Engineering a minibinder against a bacterial HTH asnC-type domain-containing protein

The target is a bacterial HTH asnC-type domain-containing protein: MDTVDRKIIEILAEDARRSLTDIGAAVELSPSAVNERIRRLVANGVIRNFTLEVDHRALGLDVLAFVWVGLAPDADEAAFRAFMADHPAVAECHHVTGAWSYCVKVRMPSLGDLEPFLAELKRRRFLARSETVIALSTVRESLATTAPRA

The starting binder is: SEEILHYEKEEDITVLAVAKREDGKDIFEPFLYKGNKKKGEMYVSSDLNAPIRITLDAEDLDDPIFRKMFKRFLKEANKRFKKLLEKLRKR

Co-folded model of the target and the binder:
Amino acid sequence: MDTVDRKIIEILAEDARRSLTDIGAAVELSPSAVNERIRRLVANGVIRNFTLEVDHRALGLDVLAFVWVGLAPDADEAAFRAFMADHPAVAECHHVTGAWSYCVKVRMPSLGDLEPFLAELKRRRFLARSETVIALSTVRESLATTAPRA
Amino acid sequence: SEEILHYEKEEDITVLAVAKREDGKDIFEPFLYKGNKKKGEMYVSSDLNAPIRITLDAEDLDDPIFRKMFKRFLKEANKRFKKLLEKLRKR
């Protein structure tokens, strides 16, 4: 991946609707050359997906929470990972170092929705202990990091 | 001064919500206790951001009385959480 590819990713990260012509002007390539580079970046898995950012409040999802999960000693970790990967409330789930097993980012309509979520983790025998904290505001979120090459 | 807005206790599980004025600020604090251990807390101030922290062991969720009281705590916390969000969005 070269400097031109990094610039293409940076432009798309800011606005994925930028035309091939506009991107080409910025990196001094033809639209077809830009398209070929983007196709390669997708095929190689450097660009994983094209998505959108939303105002979650407009969707009725007023709660953003981080659930720190200590897995039960007998937990089926593969089943836990599958459960988290498919759960509609789960925005992120990370296997972490430190005192906890996983850090889970969830979006929910209300604080009351935390109870059935945590209860389900217990029912499936995933949970030894948990700690949940609530985000009060978000300063920065979901930005692709395009740090320069040395 | 301090005002108790909600108090409910069943066995060793307590939901307590207080309103008070401290350092020129109106403060709302709901708590969830199991014995002397704090399982849930929120601190809402007229001028401060405050976290909601919920700390559970797995066996807490097996106790139907705890689950009932946990739902009560979340209800009290949610009333004030909406107001806090509105305040923060004005800043």
């Amino acid at each position: 991946m070269d400097t031109v590819d990094r610039k293409i990713i940076e432009i798309l990260a800011e606005d994925a609707r930028r035309s091939l012509t506009d991107i080409g002007a910025a990196v001094e390539l033809s639209p077809s050359a830009v398209n070929e580079r983007i196709r390669r970046l997708v095929a190689n898995g450097v660009i994983r997906n094209f998505t959108l950012e939303v105002d979650h409040r407009a969707l009725g999802l007023d709660v953003l929470a981080f659930v720190w999960v200590g897995l039960a000693p007998d937990a089926d970790e593969a089943a836990f990972r599958a459960f988290m990967a498919d759960h509609p409330a789960v925005a992120e789930c990370h296997h972490v170092t430190g005192a906890w097993s996983y850090c889970v980012k969830v979006r929910m309509p209300s604080l009351g929705d935390l109870e059935p979520f945590l209860a389900e983790l217990k029912r499936r025998r995933f949970l030894a202990r948990s700690e949940t904290v609530i985000a009060l505001s978000t300063v920065r979120e979901s930005l692709a990091t395009t740090a320069p090459r040395a | 001064s301090e005002e108790i807005l909600h108090y409910e206790k069943e066995e060793d599980i307590t939901v307590l919500a207080v309103a008070k004025r401290e350092d020129g600020k109106d403060i709302f604090e709901p708590f969830l206790y199991k014995g002397n251990k704090k399982k849930g807390e929120m601190y809402v101030s007229s001028d401060l951001n405050a976290p909601i922290r919920i700390t559970l062991d797995a066996e807490d969720l097996d106790d139907p009385i705890f689950r009932k009281m946990f739902k009560r705590f979340l209800k009290e916390a949610n009333k004030r959480f909406k107001k806090l969000l509105e305040k923060l969005r004005k800043r």

All structures and effects on binding described here come from computational prediction, not from experiment.

The first variant changes alanine 77 to glutamine and arginine 89 to glutamate in the binder's second helix. Ala77 grazes target Leu111, and Arg89 lies against the like-charged target Arg57. Introducing these mutations greatly decreases predicted affinity, so the starting design remains the baseline. No reliable bound structure emerges to explain the loss.

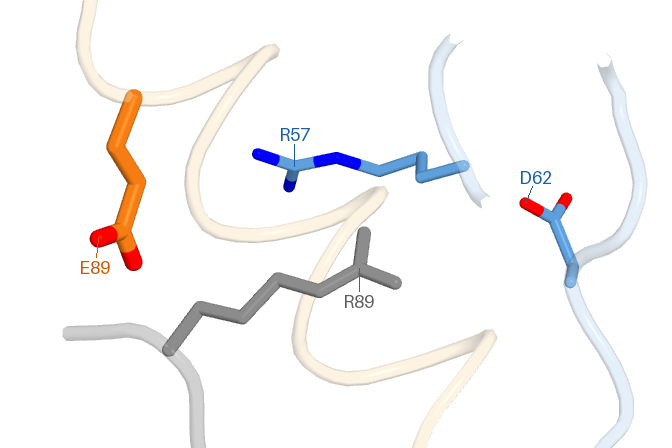
Arginine 89 to glutamate, with the old side chain gray, the new one orange, and target Arg57 and Asp62 blue. In every panel, a dashed line is a polar contact in that particular model; a bond that most other predictions lack is treated as absent in the text.

The next variant changes leucine 56 to histidine and leucine 74 to valine. Leu56, in the binder's fifth strand, pairs its backbone with target Ser130; Leu74, in the second helix, rests on target Leu111, Gly112 and Glu115. If tested, this pair is expected to come out behind the baseline. Its placement on the target is uncertain, so the cause stays open.

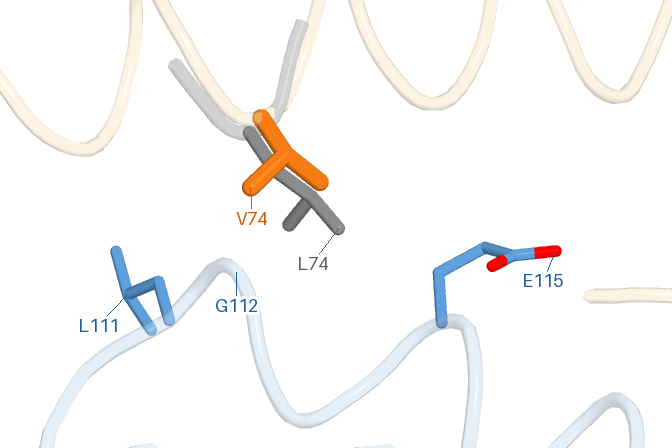
Leucine 74 to valine, with target Leu111, Gly112 and Glu115.

Changing leucine 56 to valine alone revisits the position opposite target Ser130. Predicted binding improves, and this becomes the baseline. Val56 adds hydrogen bonding to Ser130 and packs against target Leu118, while binder Asp57 meets target Arg129. Valine branches at its beta carbon, a shape that favors strands and probably steadies this pairing.

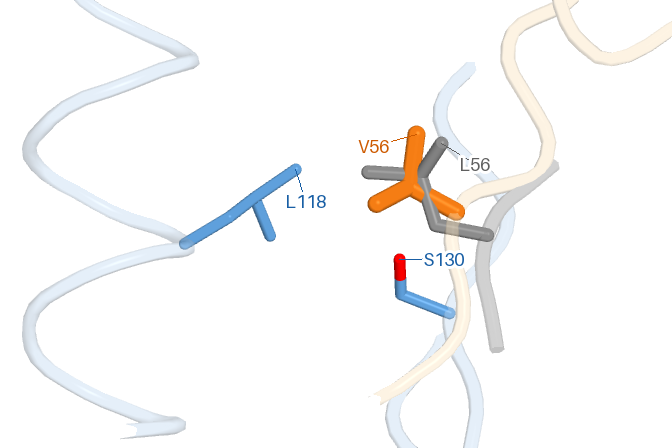
Leucine 56 to valine, with target Leu118 and Ser130.

Next come threonine 55 to valine and asparagine 78 to aspartate. Thr55, in the fifth strand, skims target Ser130 and Glu131. Asn78, in the second helix, touches target Ser110 and Leu111 and hydrogen-bonds to the latter's backbone. The prediction for this pair: essentially no change in binding. Val55 packs against Glu131, Asp78 keeps the old contacts, and binder Lys82 reaches target Asp62 and Pro109. Binder Ala58 loses contact with target Lys122, perhaps offsetting those gains. The baseline stands.

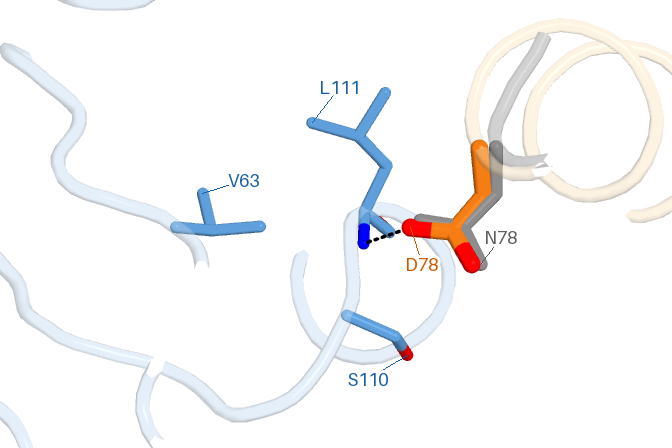
Asparagine 78 to aspartate, with target Val63, Ser110 and Leu111.

Threonine 55 to valine now accompanies serine 1 to glycine and lysine 71 to arginine. Ser1 has no lasting target contact, while Lys71, in the second helix, leans on target Glu115. The modelled interaction is largely unaffected, and the baseline stays. Val55 again meets target Glu131 and Arg71 forms a salt bridge with Glu115, without evident net benefit.

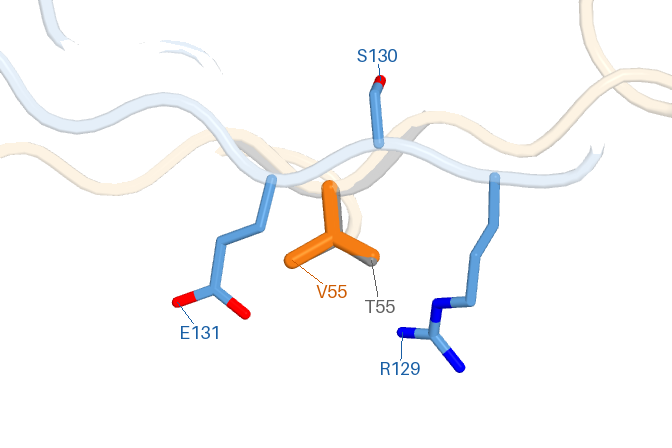
Threonine 55 to valine, with target Arg129, Ser130 and Glu131.

Another variant combines threonine 55 to valine and asparagine 78 to aspartate with methionine 69 to alanine, at a second-helix position lacking stable target contact. With these installed, the binder is predicted to prove superior, and all three enter the baseline. The earlier gains at binder Val55 and Lys82 recur, while Ala58 keeps its contact with target Lys122. Only Ala69 distinguishes this from the earlier pair, so it appears to help here, presumably indirectly, since it does not engage the target.

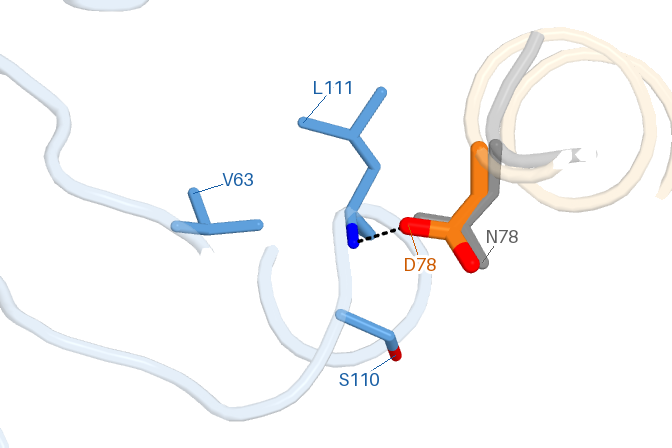
Asparagine 78 to aspartate, with target Val63, Ser110 and Leu111.

Asparagine 36 to aspartate, in a loop, and proline 51 to tyrosine, in the fifth strand, replace residues with no persistent target contact. Introducing them increases predicted affinity, and both are kept. Neither new residue engages the target, so contacts do not explain the gain.

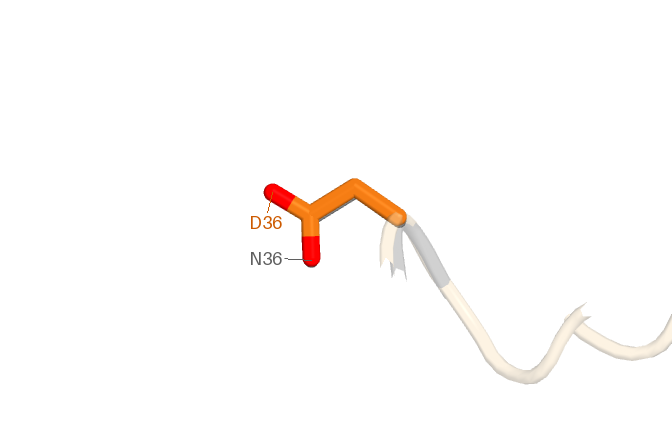
Asparagine 36 to aspartate, with no target residue near enough to draw.

Glutamate 11 to glycine, in a loop outside the interface, is paired with lysine 71 to arginine, beside target Glu115. If tested, this variant is expected to come out ahead, and it becomes the baseline. Arg71 adds its salt bridge to Glu115, while Gly11 stays uninvolved. That bridge accompanied no gain earlier, so arginine cannot be given sole credit.

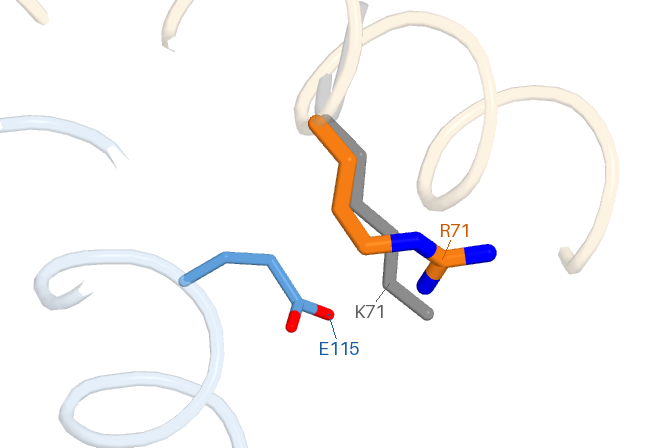
Lysine 71 to arginine, with target Glu115.

The following variant changes proline 30 to alanine, valine 56 to isoleucine and arginine 71 back to lysine. Pro30, in the third strand, is outside the interface; Val56 contacts target Leu118 and Ser130, and Arg71 bridges to target Glu115. Predicted binding holds, and the baseline is retained. The bridge disappears, but Ile56 preserves valine's contacts, plausibly because it too is hydrophobic and beta-branched.

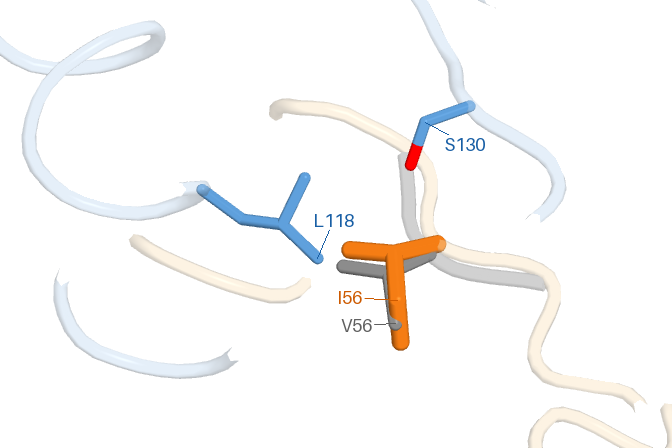
Valine 56 to isoleucine, with target Leu118 and Ser130.

Arginine 53 to alanine and leucine 74 to tyrosine alter a strand residue that bridges to target Glu131 and a helix residue touching target Leu111, Gly112 and Glu115. The prediction for these mutations: a far worse binder. The salt bridge vanishes, Tyr74 trades Glu115 for target Leu114, and binder Val56 loses target Leu118. Both the missing charge and the bulky ring may contribute.

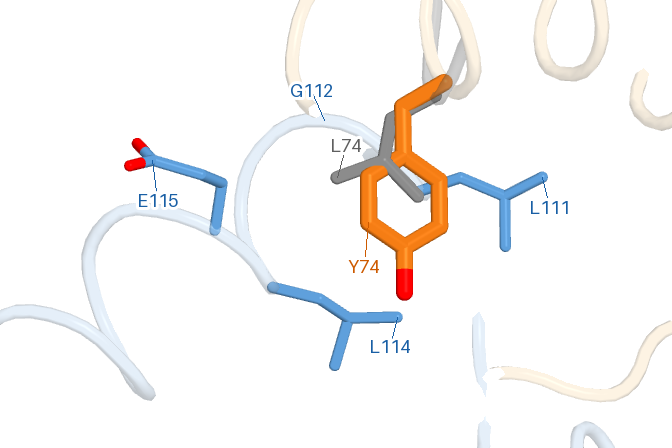
Leucine 74 to tyrosine, with target Leu111, Gly112, Leu114 and Glu115.

Valine 56 to methionine and leucine 74 to methionine replace side chains lying against target Leu118 and around target Gly112, respectively. The computed interaction suffers. Met56 keeps its backbone pairing but loses Leu118, and Met74 retains only target Leu111. Flexible, unbranched chains seem to fit these sites less snugly.

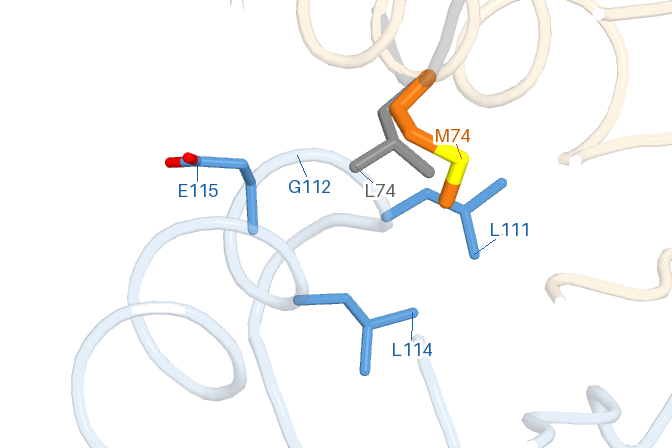
Leucine 74 to methionine, with target Leu111, Gly112, Leu114 and Glu115.

Aspartate 57 to tyrosine changes a fifth-strand residue resting against target Arg129. With tyrosine installed, the binder is predicted to prove about equivalent, and the mutation is not kept. Tyr57 also rests against Arg129, suggesting that this contact does not require a negative charge.

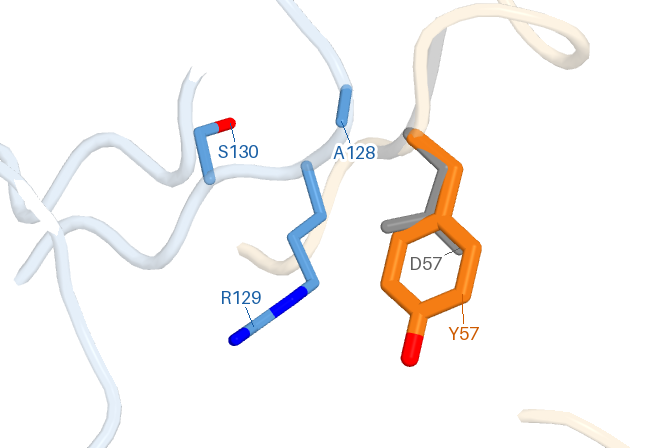
Aspartate 57 to tyrosine, with target Ala128, Arg129 and Ser130.

Valine 56 to aspartate comes with two second-helix mutations, alanine 77 to isoleucine and phenylalanine 81 to tryptophan. Val56 touches target Leu118, Ala77 brushes target Leu111, and Phe81 covers target Val63, Leu111 and Ile134. Introducing all three sharply decreases predicted affinity. Ile77 packs against Leu111 and Trp81 exchanges Val63 for target Ala135 and Leu136, while Asp56 loses Leu118 and binder Ala50 and Lys82 lose contacts. A charge beside hydrophobic Leu118 is probably costly, though added bulk could also displace the helix.

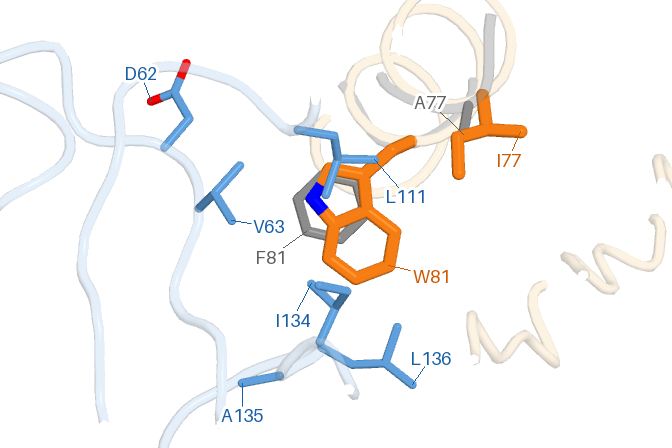
Phenylalanine 81 to tryptophan and alanine 77 to isoleucine, with target Val63, Leu111, Ile134, Ala135 and Leu136.

Next are isoleucine 52 to tryptophan and alanine 58 to serine. Ile52, in the fifth strand, touches target Ile134. Ala58, in the first helix, sits against target Lys122 and Ala128, pairing with the latter's backbone. If tested, this variant is expected to fall behind the baseline. Yet Trp52 adds target Leu136, and Ser58 hydrogen-bonds to target Lys122 and Leu127, so the contacts offer no clear explanation.

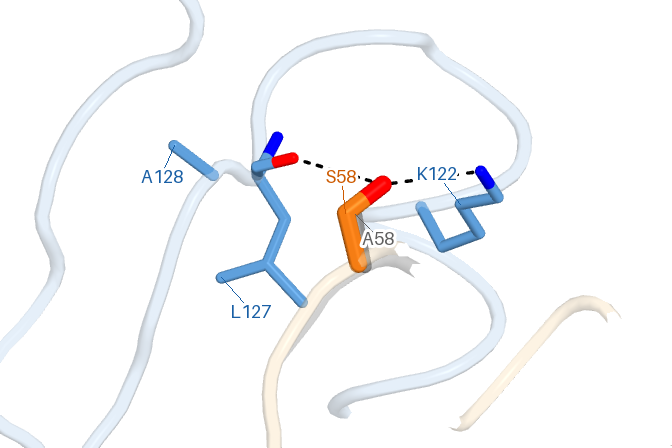
Alanine 58 to serine, with target Lys122, Leu127 and Ala128.

Alanine 58 to serine returns with arginine 67 to glutamine, at a second-helix position that bridges to target Glu115. Predicted binding holds, leaving the baseline in place. Ser58 makes the same hydrogen bonds, while Gln67 hardly reaches Glu115. Serine thus seems tolerable, which points tentatively to Trp52 as the previous variant's liability.

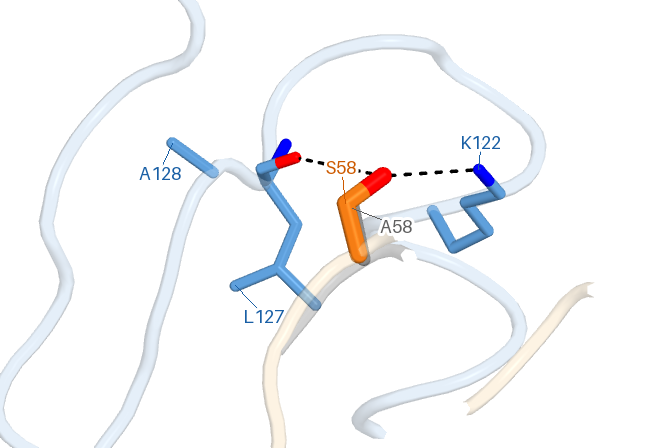
Alanine 58 to serine, with target Lys122, Leu127 and Ala128.

Alanine 58 to tyrosine and arginine 71 to asparagine alter the small residue beside target Lys122 and Ala128 and another salt-bridge partner of target Glu115. The prediction for this combination: a worse binder. Tyr58 keeps alanine's contacts, Asn71 touches Glu115 without a bridge, and binder Phe81 loses target Leu111. Lost charge or added bulk could be responsible.

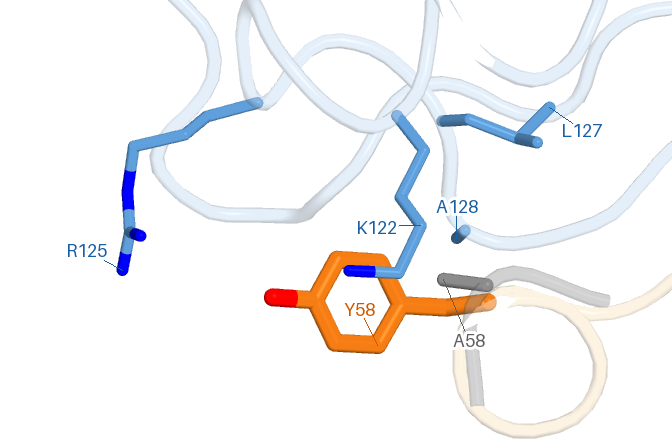
Alanine 58 to tyrosine, with target Lys122, Arg125, Leu127 and Ala128.

Alanine 50 to phenylalanine changes a fifth-strand residue touching target Leu136, while phenylalanine 81 to histidine changes the ring over target Val63, Leu111 and Ile134. The modelled interaction is essentially unaffected, and neither is adopted. His81 loses Leu111 but Phe50 gains Ile134, so the packing changes may cancel.

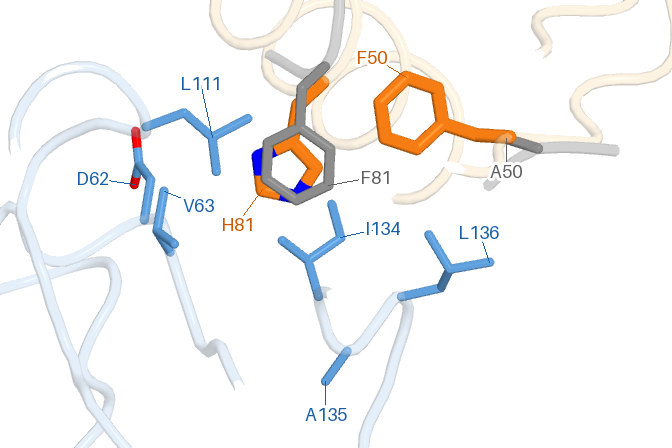
Phenylalanine 81 to histidine and alanine 50 to phenylalanine, with target Val63, Leu111, Ile134 and Leu136.

Another variant changes aspartate 57 to phenylalanine, aspartate 62 to tyrosine and leucine 88 to valine. Binder Asp57 touches target Arg129, binder Asp62 bridges from the first helix to target Lys122, and Leu88, in the second helix, grazes target Leu136. With these installed, the binder is predicted to prove inferior. Phe57 keeps Arg129, Val88 loses contact, and Tyr62 merely packs against Lys122, which now lies near the binder's positive Arg67. Losing that charge pairing is a plausible cause, though it is not isolated.

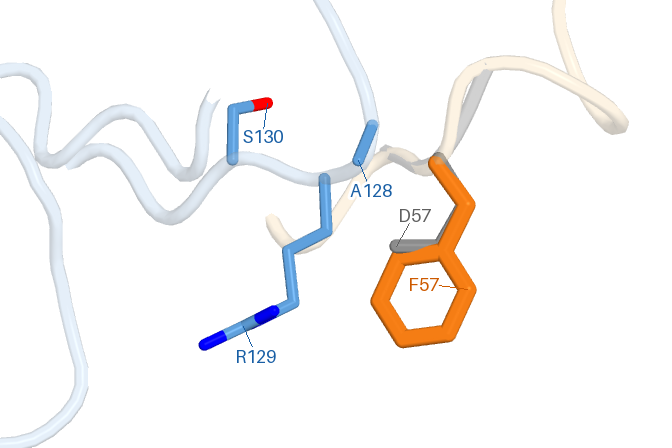
Aspartate 57 to phenylalanine, with target Ala128, Arg129 and Ser130.

The best design overall is the eighth variant, predicted to bind far better than the start. It carries Gly11, Asp36, Tyr51, Val55, Val56, Ala69, Arg71 and Asp78.

Its sequence is: SEEILHYEKEGDITVLAVAKREDGKDIFEPFLYKGDKKKGEMYVSSDLNAYIRIVVDAEDLDDPIFRKAFRRFLKEADKRFKKLLEKLRKR

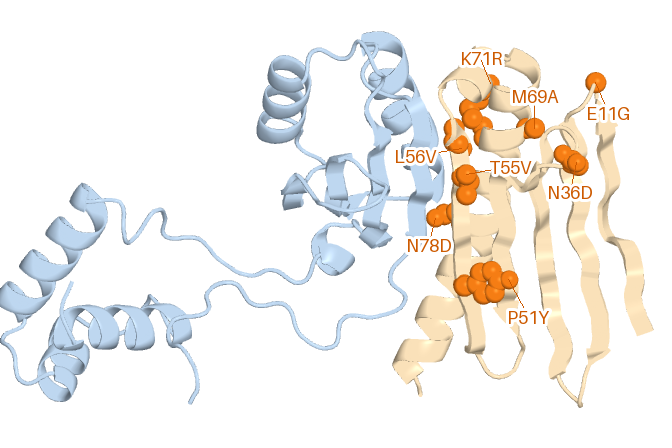
The final complex, with the target pale blue, the binder pale orange and side chains that differ from the start as orange spheres.

Against this target, the predictions favor a binder whose backbone at positions 54, 56 and 58 pairs with target Thr132, Ser130 and Ala128. The clearest preference is a beta-branched hydrophobic residue at binder position 56, facing target Leu118. Alongside, they favor a helix with leucine at 74 and a moderately sized ring at 81, covering target Leu111, Val63 and Ile134, with aspartate or asparagine at 78. Complementary charges border this core: binder Arg53 for target Glu131, binder Asp62 for target Lys122, and arginine or lysine at 71 for target Glu115. Binder position 58 accepts alanine or serine, and 57 accepts aspartate or tyrosine.

Less firmly, since these mutations come in combinations, the predictions disfavor polar residues or methionine at 56, replacing Leu74, large aromatics at 52 or 58, tryptophan at 81, enlarging Ala77, and removing the charges at 53, 62 or 71. Extra contacts alone do not guarantee better predicted binding, and some gains arise at positions that make no lasting contact with the target.